Designing a minibinder against a Bacillus DUF1653 protein

The target is a DUF1653 domain-containing protein from Bacillus.

Target sequence: MRVKDLILNQFTKGKKYEITHYDEDNGFTKYKGAVEAIDSTSIFVIVYECDGEKDEGSTWIHWREIDAIEEIE

Starting binder sequence: GPSVNVDTFEDLLDLGVAFVRENFPDVLAPDAKLRFRLKIDGYRLTLILKPDDPNRADVPVTIVIDDGTLELGLDGVTVRFNILPQ

Predicted complex (target, then binder):
Amino acid sequence: MRVKDLILNQFTKGKKYEITHYDEDNGFTKYKGAVEAIDSTSIFVIVYECDGEKDEGSTWIHWREIDAIEEIE
Amino acid sequence: GPSVNVDTFEDLLDLGVAFVRENFPDVLAPDAKLRFRLKIDGYRLTLILKPDDPNRADVPVTIVIDDGTLELGLDGVTVRFNILPQ
Repeated sequence: MRVKDLILNQFTKGKKYEITHYDEDNGFTKYKGAVEAIDSTSIFVIVYECDGEKDEGSTWIHWREIDAIEEIE
Repeated sequence: GPSVNVDTFEDLLDLGVAFVRENFPDVLAPDAKLRFRLKIDGYRLTLILKPDDPNRADVPVTIVIDDGTLELGLDGVTVRFNILPQ
């Protein structure tokens, strides 16, 4: 099993997570959202909070850019 | 070695909790409510078990993935599992 597969397979569609995204240019961003879709490299997140502030948006996050995952429940 | 099915976060969390309870019986309360955080650093992951009790420390379980196996570790104790195909 590759690390990519472990990370991507851990998400349940429709479930809410806190995801720490690391991008070399922008640094760390902490999203709260629901995972809506998963492709071969990335997750699509419907965001409701960004860095502790209410937000409405969506973003694709590449598996290599996921620094941490926390289940909200 | 033993084989496990790891399809969801819940499966991974259950495995980590069982590992800690079996090998470190005094670290987690028997009925502890836990939150979880997965820290990812390449092929090394840290499953952080976060007790709701403020008097208890977080428990960082190391996870190493290698060629269809999953190795859990804490404080020098390791256990290896074969990951079942989906």

All structures and binding outcomes here are computed predictions, and none has been measured.

What happens when phenylalanine 9, in the binder's first helix, is changed to tyrosine?

Prediction: The swap comes out ahead and is carried forward. Phe9 rests against target Gln10, whereas Tyr9 only grazes target Asn9, Gln10 and Glu71. Binder Arg37 gains a hydrogen bond to target Thr20, so the benefit may be indirect.

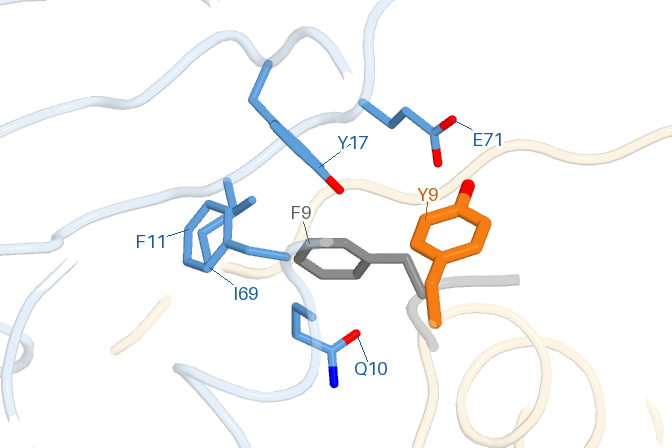
Phenylalanine 9 (gray) to tyrosine (orange), with target residues including Gln10 and Glu71 in blue. These views use one predicted model apiece and draw its polar contacts as dashes; the description keeps to bonds found in a majority of the models.

How does leucine 12 to phenylalanine fare in the same helix?

Prediction: The calculation strongly disfavors it. Both side chains touch target Leu6, but binder Arg37 loses its bond to target Thr20, and binder Lys39 no longer lies against target Asp67. The ring may nudge the binder out of position.

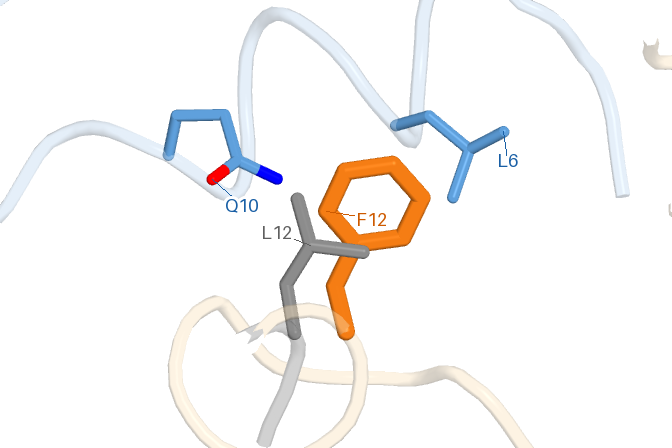
Leucine 12 to phenylalanine, beside target Leu6 and Gln10.

What about leucine 45 to valine, in the binder's second strand?

Prediction: This trial comes out behind. Leu45 skims target Val3, Leu6 and Ile7, while valine settles against Leu6, and binder Ile65 gains contact with target Met1. These contacts do not explain the setback.

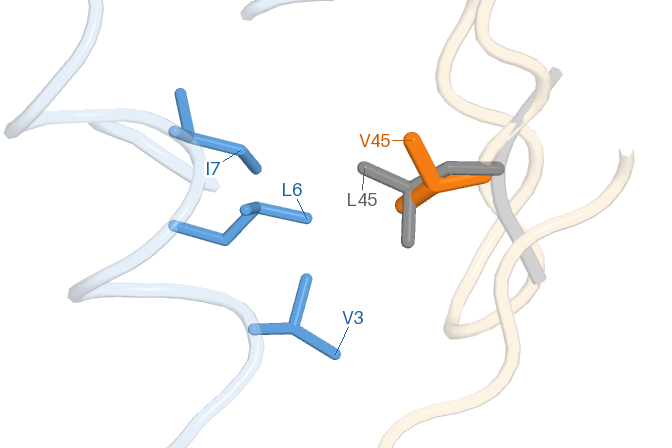
Leucine 45 to valine, with target Val3, Leu6 and Ile7.

What does phenylalanine 36 to histidine do in the binder's first strand?

Prediction: It is favored, and His36 joins Tyr9 in the best design so far. Both rings only brush target Ile69, Glu70 and Glu71, and histidine drops a faint contact with target Gln10. Elsewhere, binder Asp7 and Tyr9 gain backbone hydrogen bonds to target Asn9 and binder Ile65 meets target Met1, though the bond to target Thr20 goes. The smaller ring may let neighboring segments seat better.

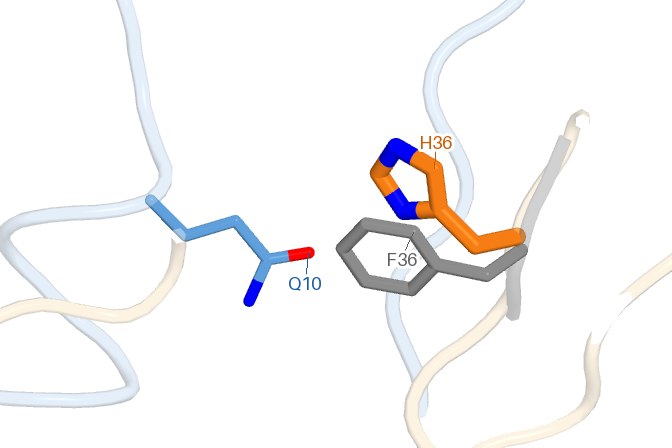
Phenylalanine 36 to histidine, near target Gln10.

How does the binder's fifth strand respond to isoleucine 83 to phenylalanine?

Prediction: The variant falls far behind. Ile83 sits against target Met1, and with phenylalanine the binder cannot be placed reliably. A rigid ring may be too bulky here.

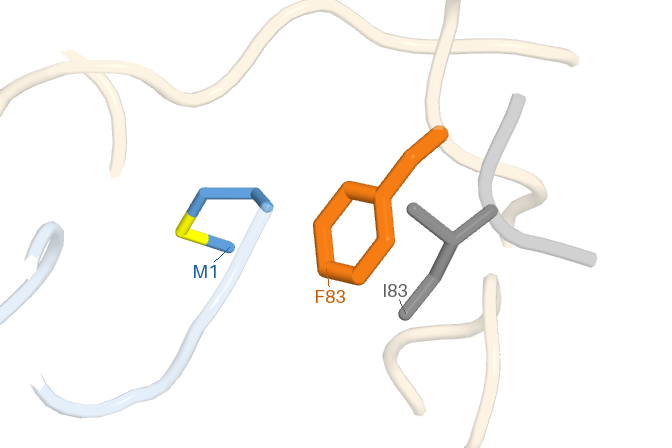
Isoleucine 83 to phenylalanine, beside target Met1.

What follows from leucine 38 to glutamate, in the binder's first strand?

Prediction: It is heavily disfavored. Leu38 makes a backbone-to-backbone hydrogen bond with target Ile69, while the variant has no dependable binding arrangement. Glutamate has the same backbone, so the likely problem is a charge where the paired strands exclude water.

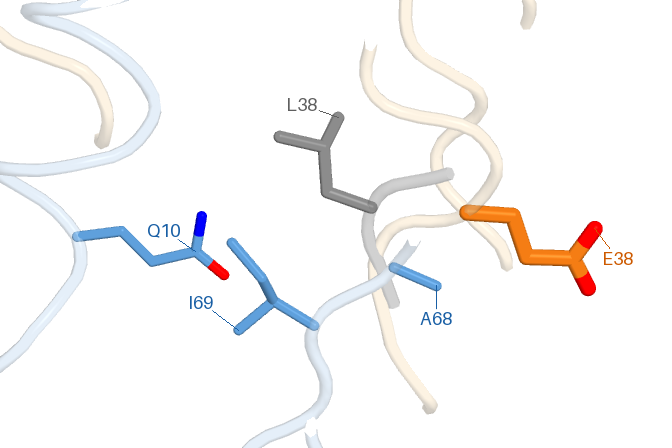
Leucine 38 to glutamate, overlaid on the earlier design's pose, with target Gln10, Ala68 and Ile69.

What is the effect of valine 6 to tryptophan, in a binder loop?

Prediction: This swap comes out far behind. Val6 touches target Met1, but tryptophan yields no trustworthy complex, plausibly because its double ring crowds the start of the target chain.

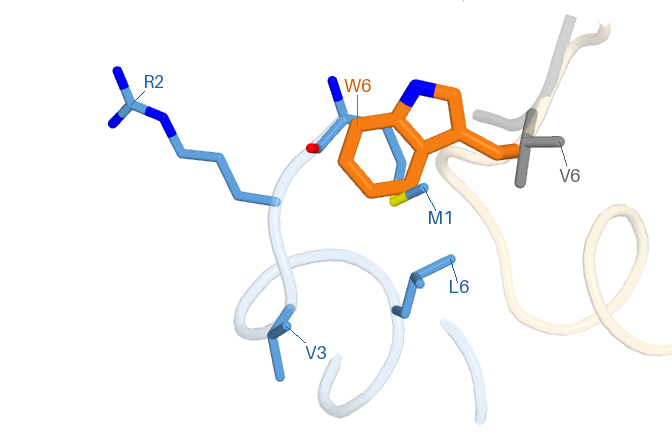
Valine 6 to tryptophan, overlaid on the earlier design's pose, with target Met1, Arg2, Val3 and Leu6.

And aspartate 7 to tyrosine, next door in that loop?

Prediction: The calculation disfavors it by a wide margin. The backbone of Asp7 hydrogen-bonds to target Asn9, and with tyrosine the binder's placement becomes uncertain. Aspartate often stabilizes turns just before a helix, so it may hold this loop in shape.

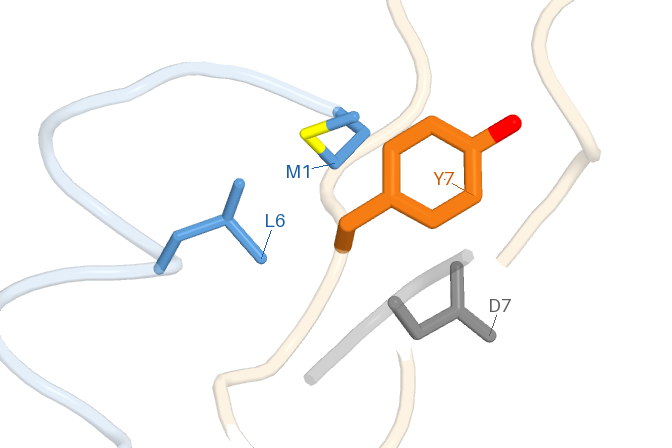
Aspartate 7 to tyrosine, overlaid on the earlier design's pose, with target Met1 and Leu6.

Where does tyrosine 9 to glutamine leave the binder?

Prediction: It comes out about level, and Tyr9 stays. Glutamine still lies against target Gln10 and bonds through its backbone to target Asn9. The binder gains contacts with target Leu6 and Gln10 while losing others with Met1 and Glu70. A ring appears not to be essential here.

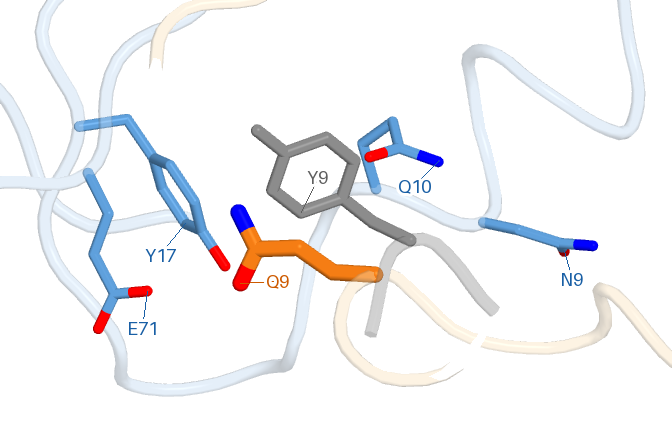
Tyrosine 9 to glutamine, with the old binder overlaid on the new pose, near target Asn9 and Gln10.

How does leucine 12 to phenylalanine fare now that the binder carries His36?

Prediction: The swap is disfavored. Phenylalanine makes fuller contact with target Leu6 than leucine does, but binder Asp7 loses its bond to target Asn9 and binder Ile65 leaves target Met1. In both trials of this swap, the added bulk seems to cost contacts elsewhere.

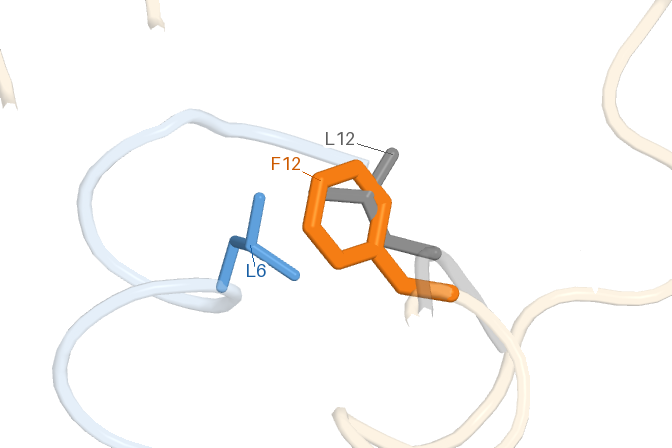
Leucine 12 to phenylalanine, beside target Leu6.

What about leucine 38 to phenylalanine, in the binder's first strand?

Prediction: It lands far behind the best design so far. Leucine's backbone pairing with target Ile69 gives way to a complex that cannot be modelled with confidence. Since glutamate also fares badly, this position probably depends on size and shape as well as nonpolar character.

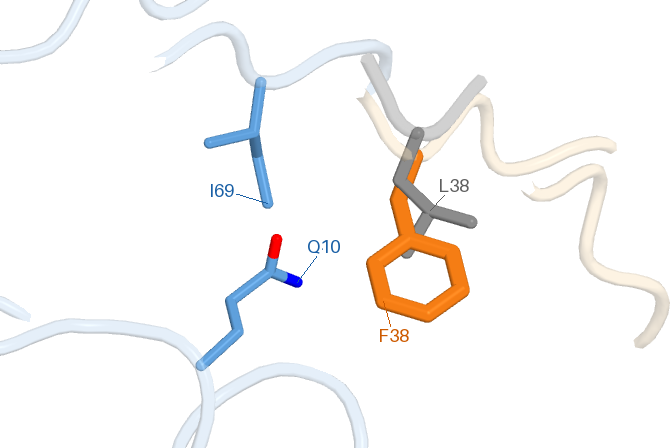
Leucine 38 to phenylalanine, with target Gln10 and Ile69.

What comes of tyrosine 9 to phenylalanine, which restores the binder's starting residue?

Prediction: Phenylalanine is favored and carried forward. It keeps the backbone bond to target Asn9 and the contact with target Gln10, while binder Val6 now reaches target Leu6. This reverses the first trial, suggesting that the preference here depends on binder position 36, the only other difference.

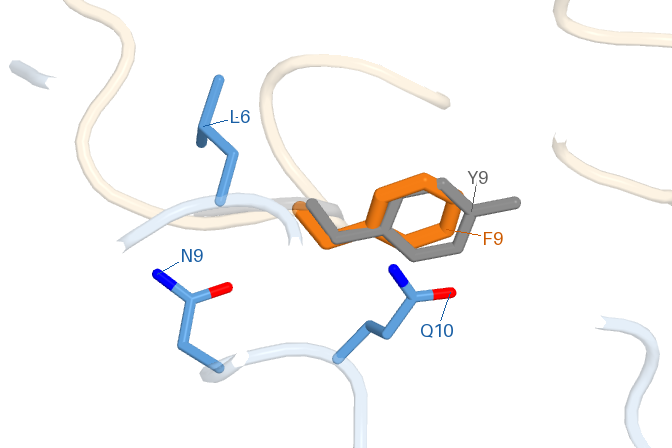
Tyrosine 9 to phenylalanine, with target Leu6, Asn9 and Gln10.

Does isoleucine 65 to leucine matter in the binder's third strand?

Prediction: Leucine comes out behind. Ile65 touches target Met1 and Val3, whereas leucine touches Val3 and Leu6, and binder Val6 loses its own contact with that Leu6. Moving the side chain's branch point may spoil how these nonpolar groups fit together.

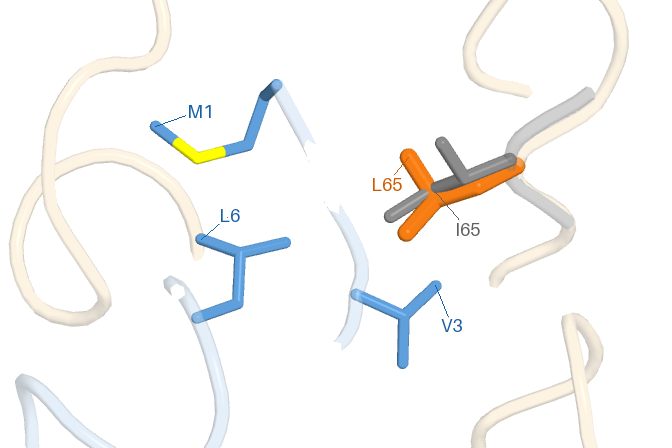
Isoleucine 65 to leucine, with target Met1, Val3 and Leu6.

How does the binder respond to phenylalanine 9 to threonine?

Prediction: The calculation disfavors it. Threonine hydrogen-bonds to the backbone and side chain of target Gln10, replacing the ring's contact there and the backbone bond to target Asn9. Gains elsewhere, including a salt bridge from binder Arg35 to target Glu70, do not compensate. Phenylalanine, tyrosine and glutamine all lie along Gln10, and threonine may be too short to do so.

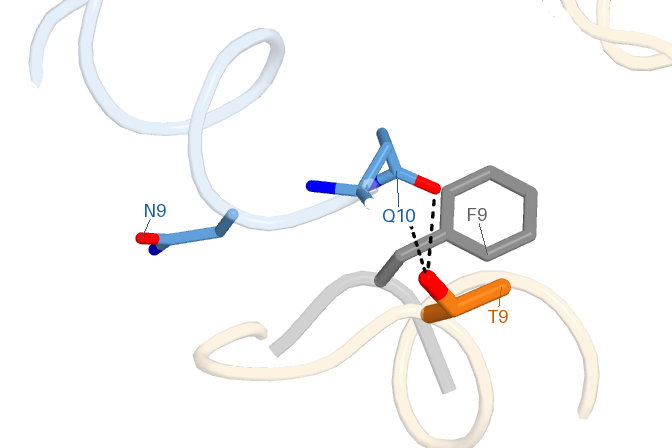
Phenylalanine 9 to threonine, with the old binder overlaid on the new pose, near target Asn9 and Gln10.

What does lysine 50 to glutamate do in the binder's second strand?

Prediction: This trial is strongly disfavored. Lys50 rests against target Glu70, so glutamate brings two negative charges together. Binder Asp7 and Phe9 lose their bonds to target Asn9, and binder Arg37 loses its salt bridge to target Glu18. Repulsion probably unsettles the wider interface.

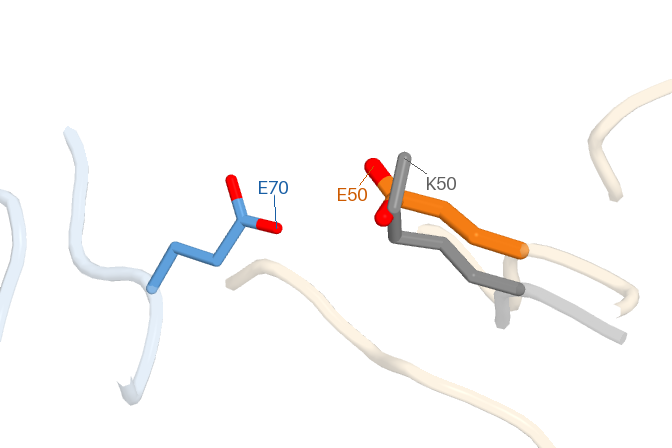
Lysine 50 to glutamate, beside target Glu70.

What is the result of valine 27 to lysine, in a binder loop?

Prediction: The two are about even, and Val27 stays. Neither residue makes a consistent contact with the target, which probably accounts for the tie.

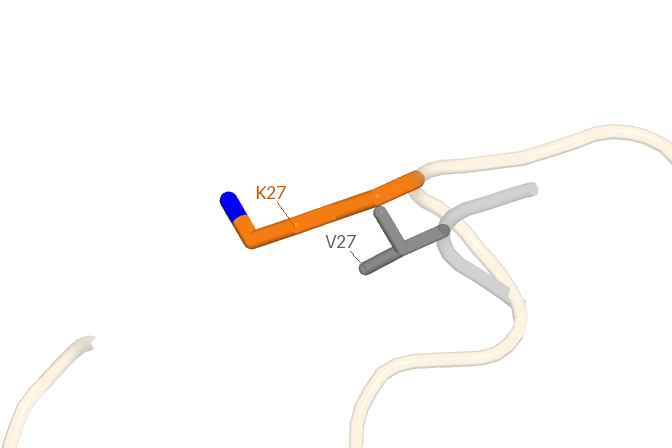
Valine 27 to lysine, with no target residue close enough to draw.

How does lysine 39 to isoleucine play out in the binder's first strand?

Prediction: The calculation shows no clear preference, so Lys39 remains. Lysine lies against target Asp67 and forms a salt bridge with it, while isoleucine only grazes target Asp67 and Ala68. Binder Ile40 picks up contact with Asp67, and binder Val6 leaves target Leu6. This salt bridge appears dispensable.

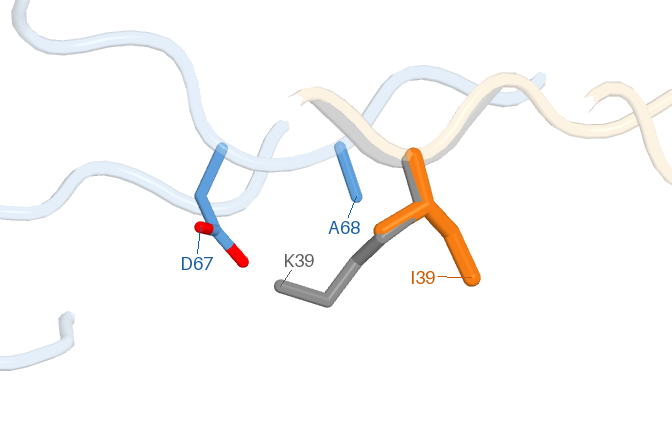
Lysine 39 to isoleucine, with target Asp67 and Ala68.

What about histidine 36 to asparagine, in the same strand?

Prediction: Asparagine comes out far behind. His36 lightly touches target Glu70, and asparagine adds only faint contacts with target Gln10 and Ile69. Binder Arg35 and Arg37 gain polar links to target Glu70 and Thr20, respectively, but binder Val6 and Asp7 lose hold of target Leu6 and Asn9. Histidine outdoes both a larger and a smaller residue, perhaps because its shape best lets that loop seat.

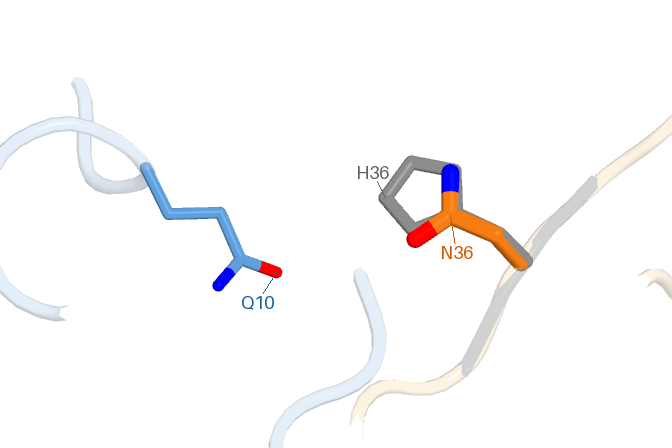
Histidine 36 to asparagine, near target Gln10.

What happens with tyrosine 43 to valine, in a binder loop?

Prediction: The outcome is essentially unchanged, and Tyr43 stays. Either side chain merely skims target Val3, so the ring seems to contribute little.

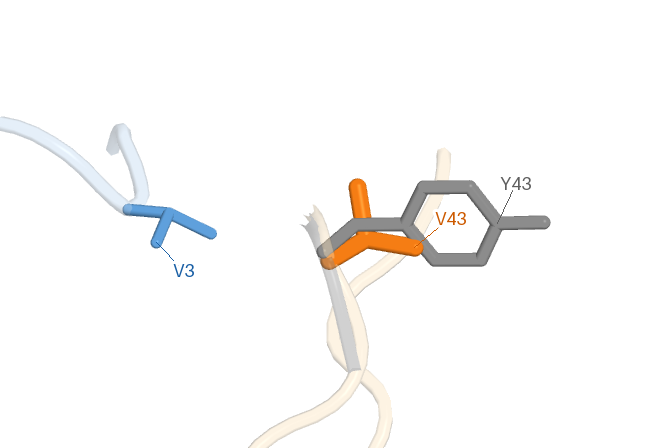
Tyrosine 43 to valine, near target Val3.

The best design overall differs from the start only by phenylalanine 36 to histidine, since position 9 returns to phenylalanine. It comes out far ahead of the start in the prediction, with a confidently modelled interface.

Final binder sequence: GPSVNVDTFEDLLDLGVAFVRENFPDVLAPDAKLRHRLKIDGYRLTLILKPDDPNRADVPVTIVIDDGTLELGLDGVTVRFNILPQ

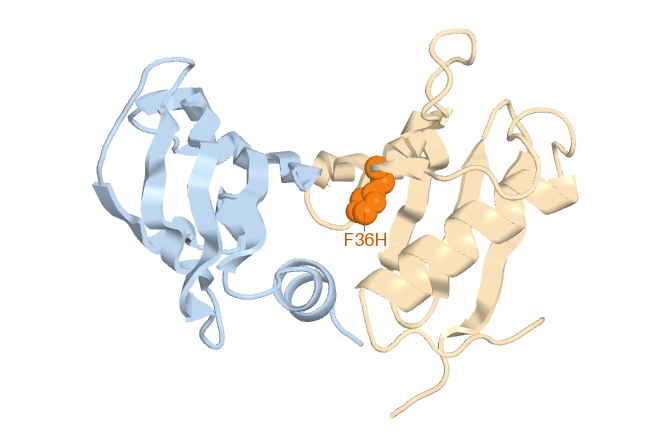
The final complex, with the target pale blue, the binder pale orange and the side chain from phenylalanine 36 to histidine as orange spheres.

Against this target, the predictions favor a binder strand that pairs with the target's own, with the backbones of binder Leu38 and Ile40 bonded to target Ile69 and Asp67. Beside it they favor medium-sized nonpolar side chains: binder Val6, Ile40, Ile65 and Ile83 together cover target Met1, Val3, Leu6, Ile7, Ile66 and Ile69. Positive charge suits the acidic patch, where binder Arg37 bridges target Glu18 and Glu70 and binder Lys50 lies against Glu70. Ile40 and Arg37 are never varied, so their roles rest on modelled contacts alone.

The predictions also favor binder Asp7 and Phe9, whose backbones bond to target Asn9, together with histidine at binder position 36, despite its scant direct contact. They disfavor aromatic bulk at binder positions 6, 7, 12, 38 and 83, negative charge at 38 and 50, threonine at 9, asparagine at 36, valine at 45 and leucine at 65. Binder positions 27, 39 and 43 each tolerate the one swap tried.